# Antibody recognition of a Micrococcales HIT domain-containing protein

The surface this antibody Fv covers on its target, a HIT domain-containing protein from Micrococcales, consists mostly of loops bordered by helices. It mixes nonpolar side chains with exposed aspartates. All structures and outcomes described here come from comparing computed models, and none is measured.

Target sequence: MTECTLCAGNARPESALPPRERVRVTEHWRVIAHRSALPGWMLVFPRRHVESLADLTEGEAAELGAVLRAGTRALVDAVGADRSYVMQFSEGIRHLHFSLVPRMADLPADRRGAKIGAYNAQDTPLGEEERDRIALSLRSRWP

Starting Fv: VH: QVQLVQSGAEVKKPGASVKVSCKAFGYIFIMHSIHWVRQAPGQGLEWVGWIYLAGGTTNYAQKFQGRVTMTRDTSISTAYMELSRLRSDDTAVYYCARRRSSRRTGFIWGQGTMVTVSS VL: DIQMTQSPSSVSASVGDRVTIACRASESVSNYLNWYQQRPGKAPQLLIYAASTLQSGVPSRFSGSGSGTDFTLTINSLQPEDFATYYCQQNKDTAMTFGGGTKLEIK

This is the structural model for those sequences.
């Protein structure tokens, strides 16, 4: 990889990142508010450039479950989500990342499950100000 | 605190249209949906439809298909319901409502907007 | 297309009485069933969600039971403020489908 945007963000001091880029930073993981038309869509990824789950260190793997659980709790408490989706494809950006997506109770039928990707493919993504507001809300409710 | 504030009462003639507004306070407007429910005098509650604010997807009760349009203006945190070709039996209080958090909780309701259709 | 049938449509009762209101769904809604109280000229107010869980601030004389298709709201020892109209509402899908209502009147 000649250039990875997730690695570039990971190389910056946490204090230099805007709120949308640091919903949570742990020893091994960073959580951001994704550029999506669906508010609250987060990306969860290792701070090290890793392209497969098989290549996580024991420490990275041990921390992942706790991060996903805490992020889902933040979605419920800050956003009012009914539950979450967790998905991992990493096709466009090869740096391993999980989507942690608010499954809101009123989510339209044509956007549920595998169809959730339509928010990123078809709709106008949220602006940076909106992403920052959501990120701060999620961060404040992160256990 | 979450609050929904609706536009004032309207008096309309048969055949006209009405547009009711619902302004949201105390939460990130685009994160949720807005439902519209009406109640004719002395009658029960009737669901009109719903708009999911992210992306603007709508779903209308079959009875209102072709006569109702639901929109939003995210810049002023306001949802709208427009009902056209009004009839006397459209006389009702129209409520907007937002689901609190999950299917297991209730709704937050606006104060209602009386729409009277008479000649 | 879940239909909610509520009975009775009205009931006359005295302060202190016990009243039971029934609600039936056309298909299973699991426990996704709410009960509302509506006073004249006011928006409906939530009493019970998830079939049996009292909303905060609701007196314990109200109770809900049932799951699937058959649900019951019970009011023990009626008080003057309980004379209102009661609605069940399925909360399984996104459409808000209501029962026809039960008007509780003072005898």
């Amino acid at each position: 990889m000649t250039e990875c945007t997730l690695c570039a963000g990971n190389a910056r001091p946490e204090s230099a990142l805007p709120p949308r880029e640091r919903v949570r930073v742990t020893e091994h993981w960073r959580v951001i508010a994704h550029r999506s038309a669906l508010p609250g869509w987060m990306l969860v990824f290792p701070r090290r450039h890793v392209e497969s789950l098989a290549d996580l260190t024991e420490g990275e793997a041990a921390e992942l479950g706790a991060v996903l659980r805490a992020g889902t709790r933040a979605l419920v408490d800050a956003v009012g989500a009914d539950r979450s989706y967790v998905m991992q494809f990493s096709e466009g950006i090869r740096h391993l990342h999980f989507s942690l997506v608010p499954r809101m109770a009123d989510l339209p039928a044509d956007r549920r499950g595998a169809k959730i990707g339509a928010y990123n493919a078809q709709d106008t993504p949220l602006g940076e100000e909106e992403r920052d507001r959501i990120a701060l809300s999620l961060r404040s409710r992160w256990p | 605190q979450v609050q929904l504030v609706q536009s004032g009462a309207e008096v309309k003639k048969p055949g006209a249209s009405v547009k009711v507004s619902c302004k949201a306070f105390g939460y990130i407007f685009i994160m949720h949906s807005i439902h519209w429910v009406r109640q004719a005098p002395g009658q029960g509650l009737e669901w009109v439809g719903w708009i999911y604010l992210a992306g603007g997807t709508t779903n209308y009760a079959q009875k209102f298909q072709g006569r109702v349009t639901m929109t939003r203006d995210t810049s002023i945190s306001t949802a709208y319901m427009e009902l056209s070709r009004l009839r006397s039996d459209d006389t009702a209080v129209y409520y907007c409502a937002r689901r609190r958090s999950s299917r297991r909780t209730g709704f937050i309701w606006g104060q209602g907007t009386m729409v009277t259709v008479s000649s | 297309d879940i239909q909610m049938t509520q009975s009775p449509s009205s009931v006359s009762a005295s302060v202190g009485d016990r009243v039971t209101i029934a609600c039936r769904a056309s298909e299973s809604v699991s426990n996704y069933l709410n009960w509302y109280q509506q006073r004249p000229g006011k928006a409906p107010q939530l009493l019970i969600y998830a079939a049996s869980t009292l909303q905060s601030g609701v007196p314990s004389r109200f109770s809900g039971s049932g799951s699937g298709t058959d649900f019951t709201l019970t009011i023990n020892s009626l008080q003057p403020e309980d004379f209102a109209t009661y609605y069940c509402q399925q909360n399984k899908d996104t459409a808000m489908t209501f029962g026809g209502g039960t008007k509780l009147e003072i005898k």

Antibody residues carry H: for the heavy chain or L: for the light chain, and target residues have no prefix. Numbering is sequential along each chain.

In the starting model, H:I28, H:I30 and H:M31 of CDR-H1 cover I134, P39 and V79. CDR-H2 reaches P39 and the loop from M104 to P108, while CDR-H3 lies by G80. H:S33, H:H35, H:Y52, H:R99 and L:T94 surround D106. Each trial makes a substitution in the current lead, the best design so far.

## Trial 1: H:M31N

Following H:M31N, the target is predicted to be bound far more weakly than by the starting design. Methionine rests against P39 and V79, whereas the variant cannot be placed reliably. A short, polar amide probably suits this nonpolar patch poorly, and methionine stays.

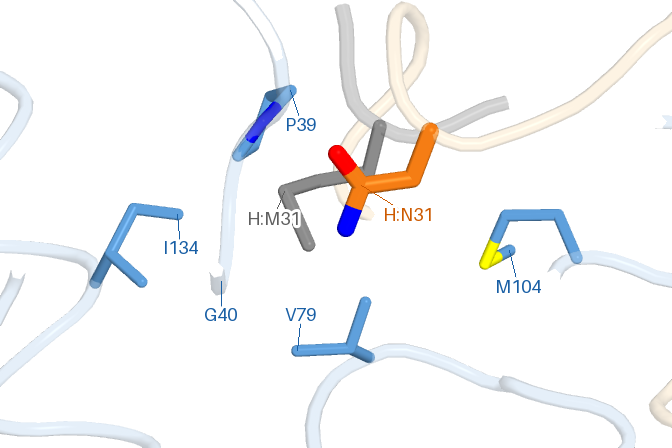
H:M31N beside target P39, G40, V79, M104 and I134, with the old side chain gray, the new one orange and target residues blue. Each close-up shows one of several predicted models, with close polar atoms joined by dashes; a bond that most other predictions lack is treated as absent in the text.

## Trial 2: H:R99H

For H:R99H, the computed outcome is a binder far looser than the current lead. This CDR-H3 arginine lies against D106 and forms a salt bridge with it. The variant's binding geometry is uncertain, but histidine, shorter and mostly uncharged, is unlikely to sustain that pairing. Arginine is retained.

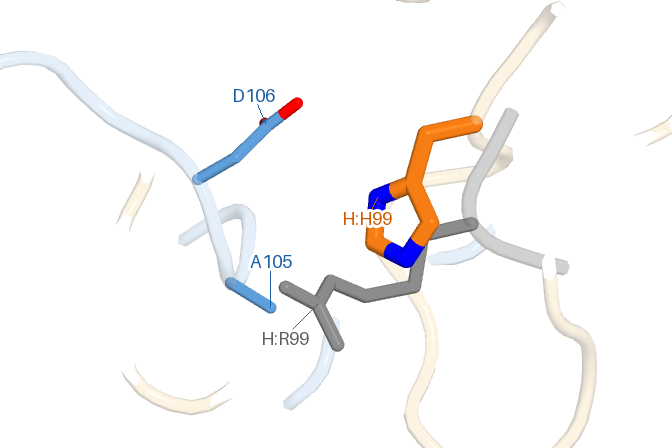
H:R99H with target A105 and D106.

## Trial 3: H:R103I

After H:R103I, the antibody is expected to bind more loosely, so the lead is unchanged. The CDR-H3 arginine sits near the target's R83, and removing it might seem to relieve repulsion. The starting contacts do not explain the loss, and the variant gives no dependable structure to inspect.

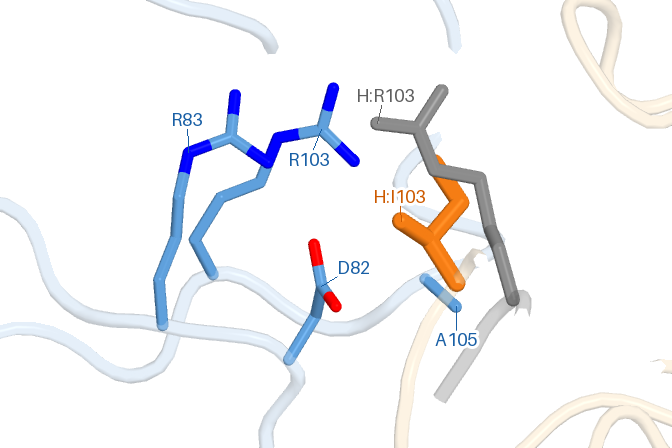
H:R103I with the target's D82, R83, R103 and A105.

## Trial 4: H:S101G

Following H:S101G, the target is predicted to be bound better than by the current lead. Serine in CDR-H3 presses against G80, while glycine only grazes G80 and A105. Nearby, H:R99 gains contact with A105, and the backbone of H:R103 forms a hydrogen bond to D82. Glycine's small size and flexibility may let the loop settle more closely. The substitution is carried forward.

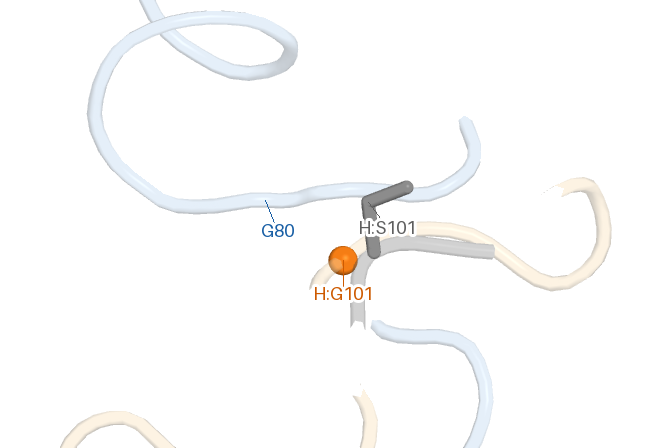
H:S101G beside target G80.

## Trial 5: H:T57E

The H:T57E variant is modelled as a looser binder than the current lead. Glutamate preserves this CDR-H2 position's contact with P108 and adds a salt bridge to R111. The contacts alone do not account for the decline, although an ion pair may fail to repay the cost of shedding water. Threonine stays.

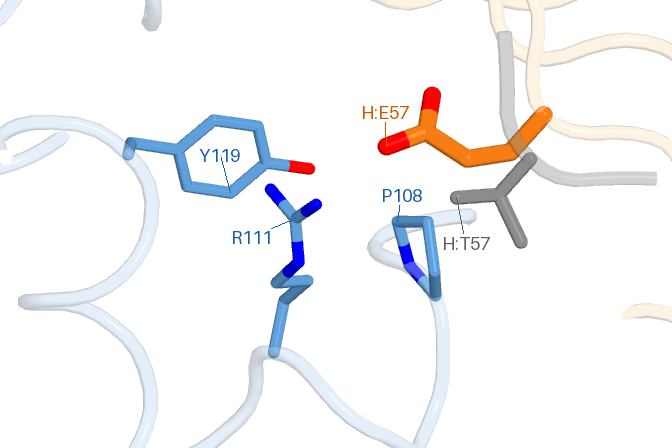
H:T57E with target P108, R111 and Y119.

## Trial 6: H:A54I

After H:A54I, the antibody is expected to bind about as before. Alanine in CDR-H2 touches P39, whereas isoleucine meets A37, L38 and Y119 instead. The new packing may simply offset the loss at P39, and the lead keeps alanine.

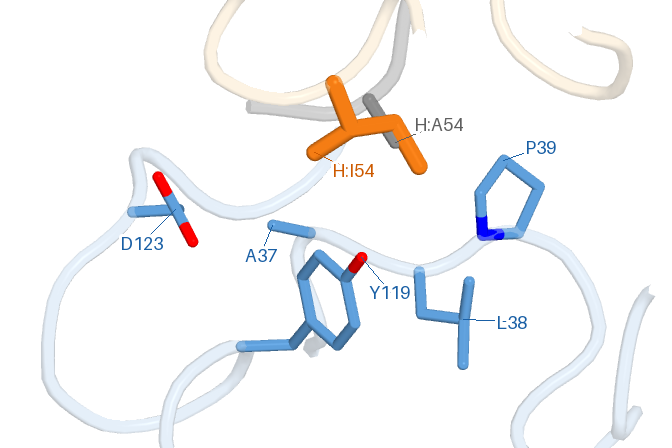
H:A54I among target A37, L38, P39, Y119 and D123.

## Trial 7: H:S33N

Following H:S33N, the target is predicted to be held less well than by the current lead. This CDR-H1 serine hydrogen-bonds to D106. Asparagine still touches that aspartate but bonds to its backbone, and H:Y52 loses contact with it. The larger side chain seems to disturb a close fit, and serine is kept.

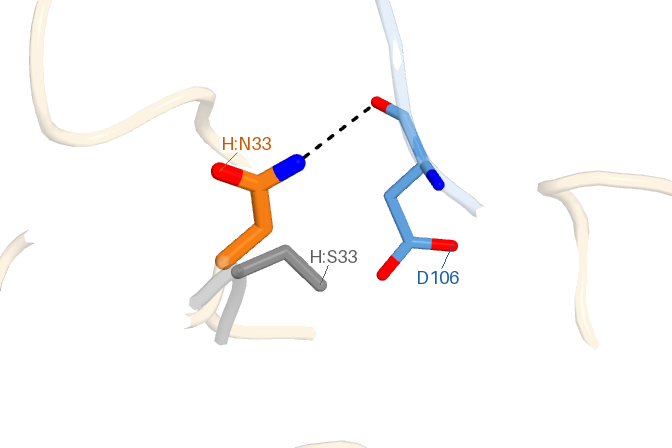
H:S33N beside target D106.

## Trial 8: H:Y52K

For H:Y52K, the computed outcome is far weaker binding than that of the current lead. The CDR-H2 tyrosine spans L38, M104, D106 and P108, while the lysine variant has no trustworthy placement. A flexible, charged chain probably cannot replace the broad face of the ring. Tyrosine remains.

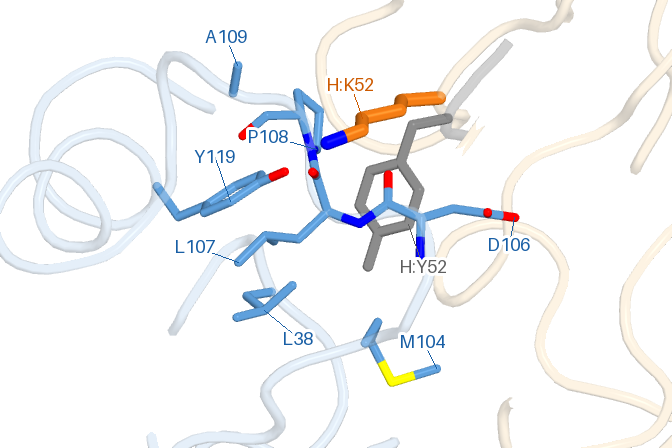
H:Y52K, with the variant laid onto the earlier design's pose, among target L38, M104, D106, L107, P108, A109 and Y119.

## Trial 9: H:A54V

After H:A54V, the antibody is expected to bind more tightly. Valine keeps alanine's contact with P39 and also reaches A37 and Y119. Unlike isoleucine, it appears to extend the packing while still fitting against the proline. It joins H:S101G in the current lead.

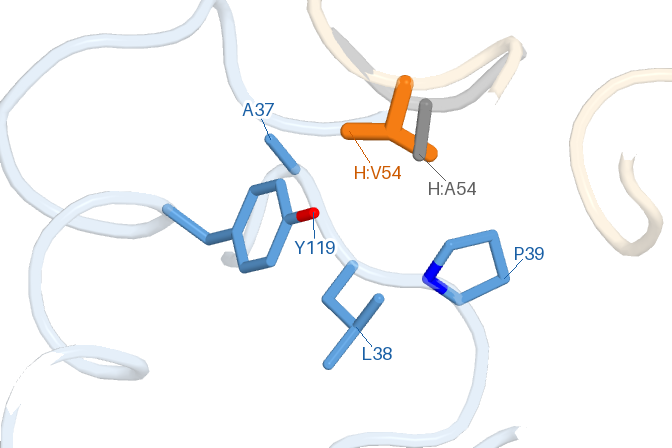
H:A54V with target A37, L38, P39 and Y119.

## Trial 10: H:R103P

Following H:R103P, the target is predicted to be bound far worse than by the current lead. In that lead, arginine lies against D82 and A105, engaging D82 through both a salt bridge and a backbone hydrogen bond. Proline scarcely reaches D82. It lacks both the charge and a backbone NH, which may explain why it costs more than isoleucine does in the starting design. Arginine stays.

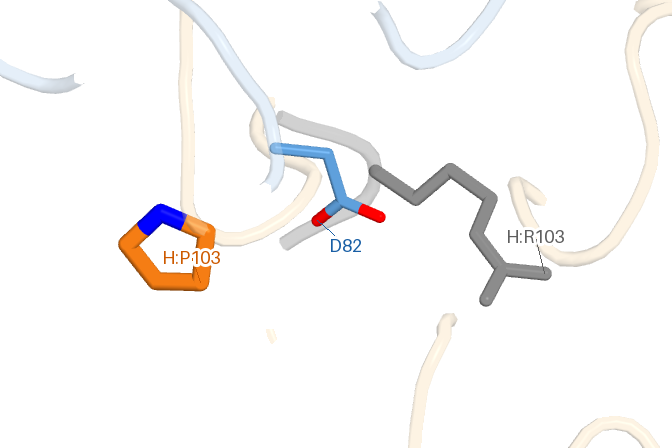
H:R103P beside target D82, with the old binder laid onto the new pose.

## Trial 11: H:V54N

The H:V54N variant is modelled as looser than the current lead. Asparagine forms a hydrogen bond to the backbone of A37 but gives up valine's packing against A37, P39 and Y119. The polar bond apparently does not compensate on this largely nonpolar surface, and valine is retained.

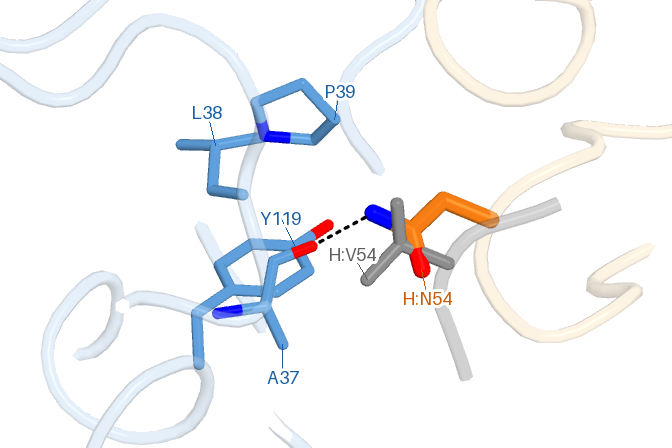
H:V54N with target A37, L38, P39 and Y119.

## Trial 12: H:V54L

After H:V54L, the antibody is expected to bind more loosely. Leucine keeps Y119 and picks up L38, but loses A37 and P39. Since isoleucine also misses P39, size seems to matter here alongside hydrophobicity. The lead is unchanged.

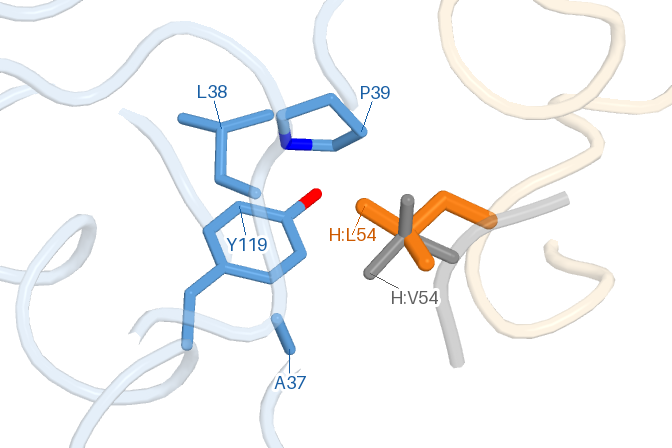
H:V54L with target A37, L38, P39 and Y119.

## Trial 13: H:M31I

Following H:M31I, the target is predicted to be held more tightly than by the current lead. Both side chains contact P39 and V79, so a change of partners does not explain the gain. The stiffer, beta-branched isoleucine may fit more snugly or lose less freedom on binding. It is carried forward.

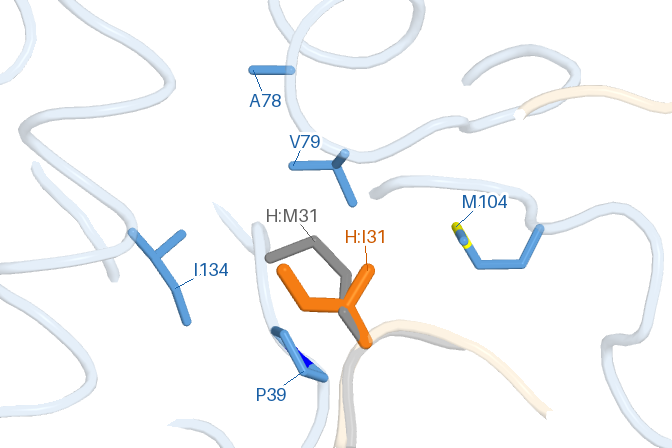
H:M31I among target P39, A78, V79, M104 and I134.

## Trial 14: H:G55S

For H:G55S, the computed outcome is a looser binder than the current lead. Either residue at this CDR-H2 position only brushes D123, and the changes appear elsewhere. H:Y52 gains packing and a hydrogen bond with Y119 but leaves D106, H:S33 loses its hydrogen bond to D106, and H:V54 parts from P39. Serine plausibly reshapes the loop at its neighbours' expense. Glycine is kept.

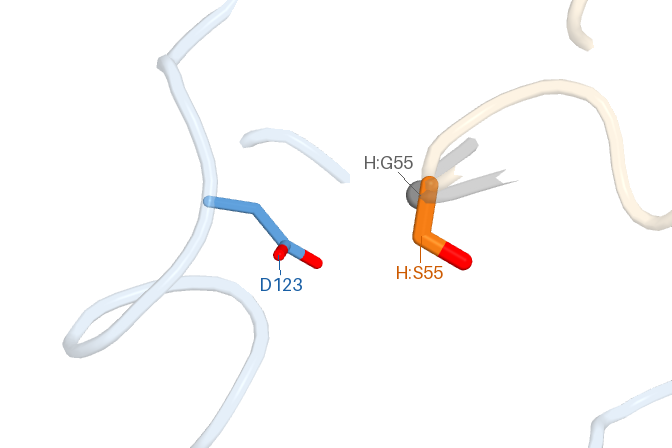
H:G55S beside target D123.

## Trial 15: H:I31L

After H:I31L, the antibody is expected to bind less tightly. Leucine retains P39 but loses V79, and neighbouring H:I30 no longer touches L126. Because leucine and isoleucine are isomers, the difference probably comes from where the side chain branches. Isoleucine stays.

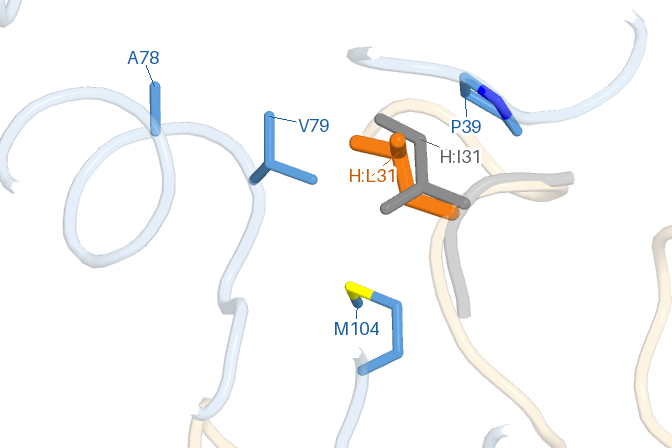
H:I31L with target P39, A78, V79 and M104.

## The resulting design

The best design in the series combines H:M31I, H:A54V and H:S101G. It is predicted to bind far better than the starting Fv, and its interface is modelled with confidence.

Final Fv: VH: QVQLVQSGAEVKKPGASVKVSCKAFGYIFIIHSIHWVRQAPGQGLEWVGWIYLVGGTTNYAQKFQGRVTMTRDTSISTAYMELSRLRSDDTAVYYCARRRGSRRTGFIWGQGTMVTVSS VL: DIQMTQSPSSVSASVGDRVTIACRASESVSNYLNWYQQRPGKAPQLLIYAASTLQSGVPSRFSGSGSGTDFTLTINSLQPEDFATYYCQQNKDTAMTFGGGTKLEIK

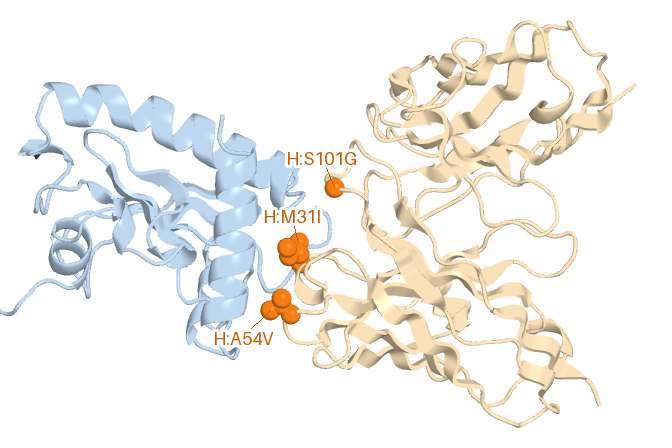
The whole final complex, with the target pale blue, the antibody pale orange and the side chains that differ from the start as orange spheres.

## What this target wants from a binder

Around D106, the predictions favor a positive charge with long reach at H:R99, a small hydroxyl side chain at H:S33 and an aromatic ring at H:Y52 that extends over L107 and P108. H:H35 and L:T94 also contact D106, though neither is tested. At D82, they favor H:R103, which offers both charge and a backbone hydrogen bond.

Around P39, they favor beta-branched nonpolar residues sized to their sites: H:I31 toward V79, and H:V54 toward A37 and Y119. Glycine is preferred over serine at H:G55 and H:G101, probably because it lets neighbouring residues seat well.

The predictions argue against asparagine or leucine on the P39 patch, against replacing H:Y52 with lysine, and against giving up H:R99 or H:R103. They also caution against judging a substitution by an added polar bond, since H:T57E, H:V54N and H:G55S each create one while weakening predicted binding.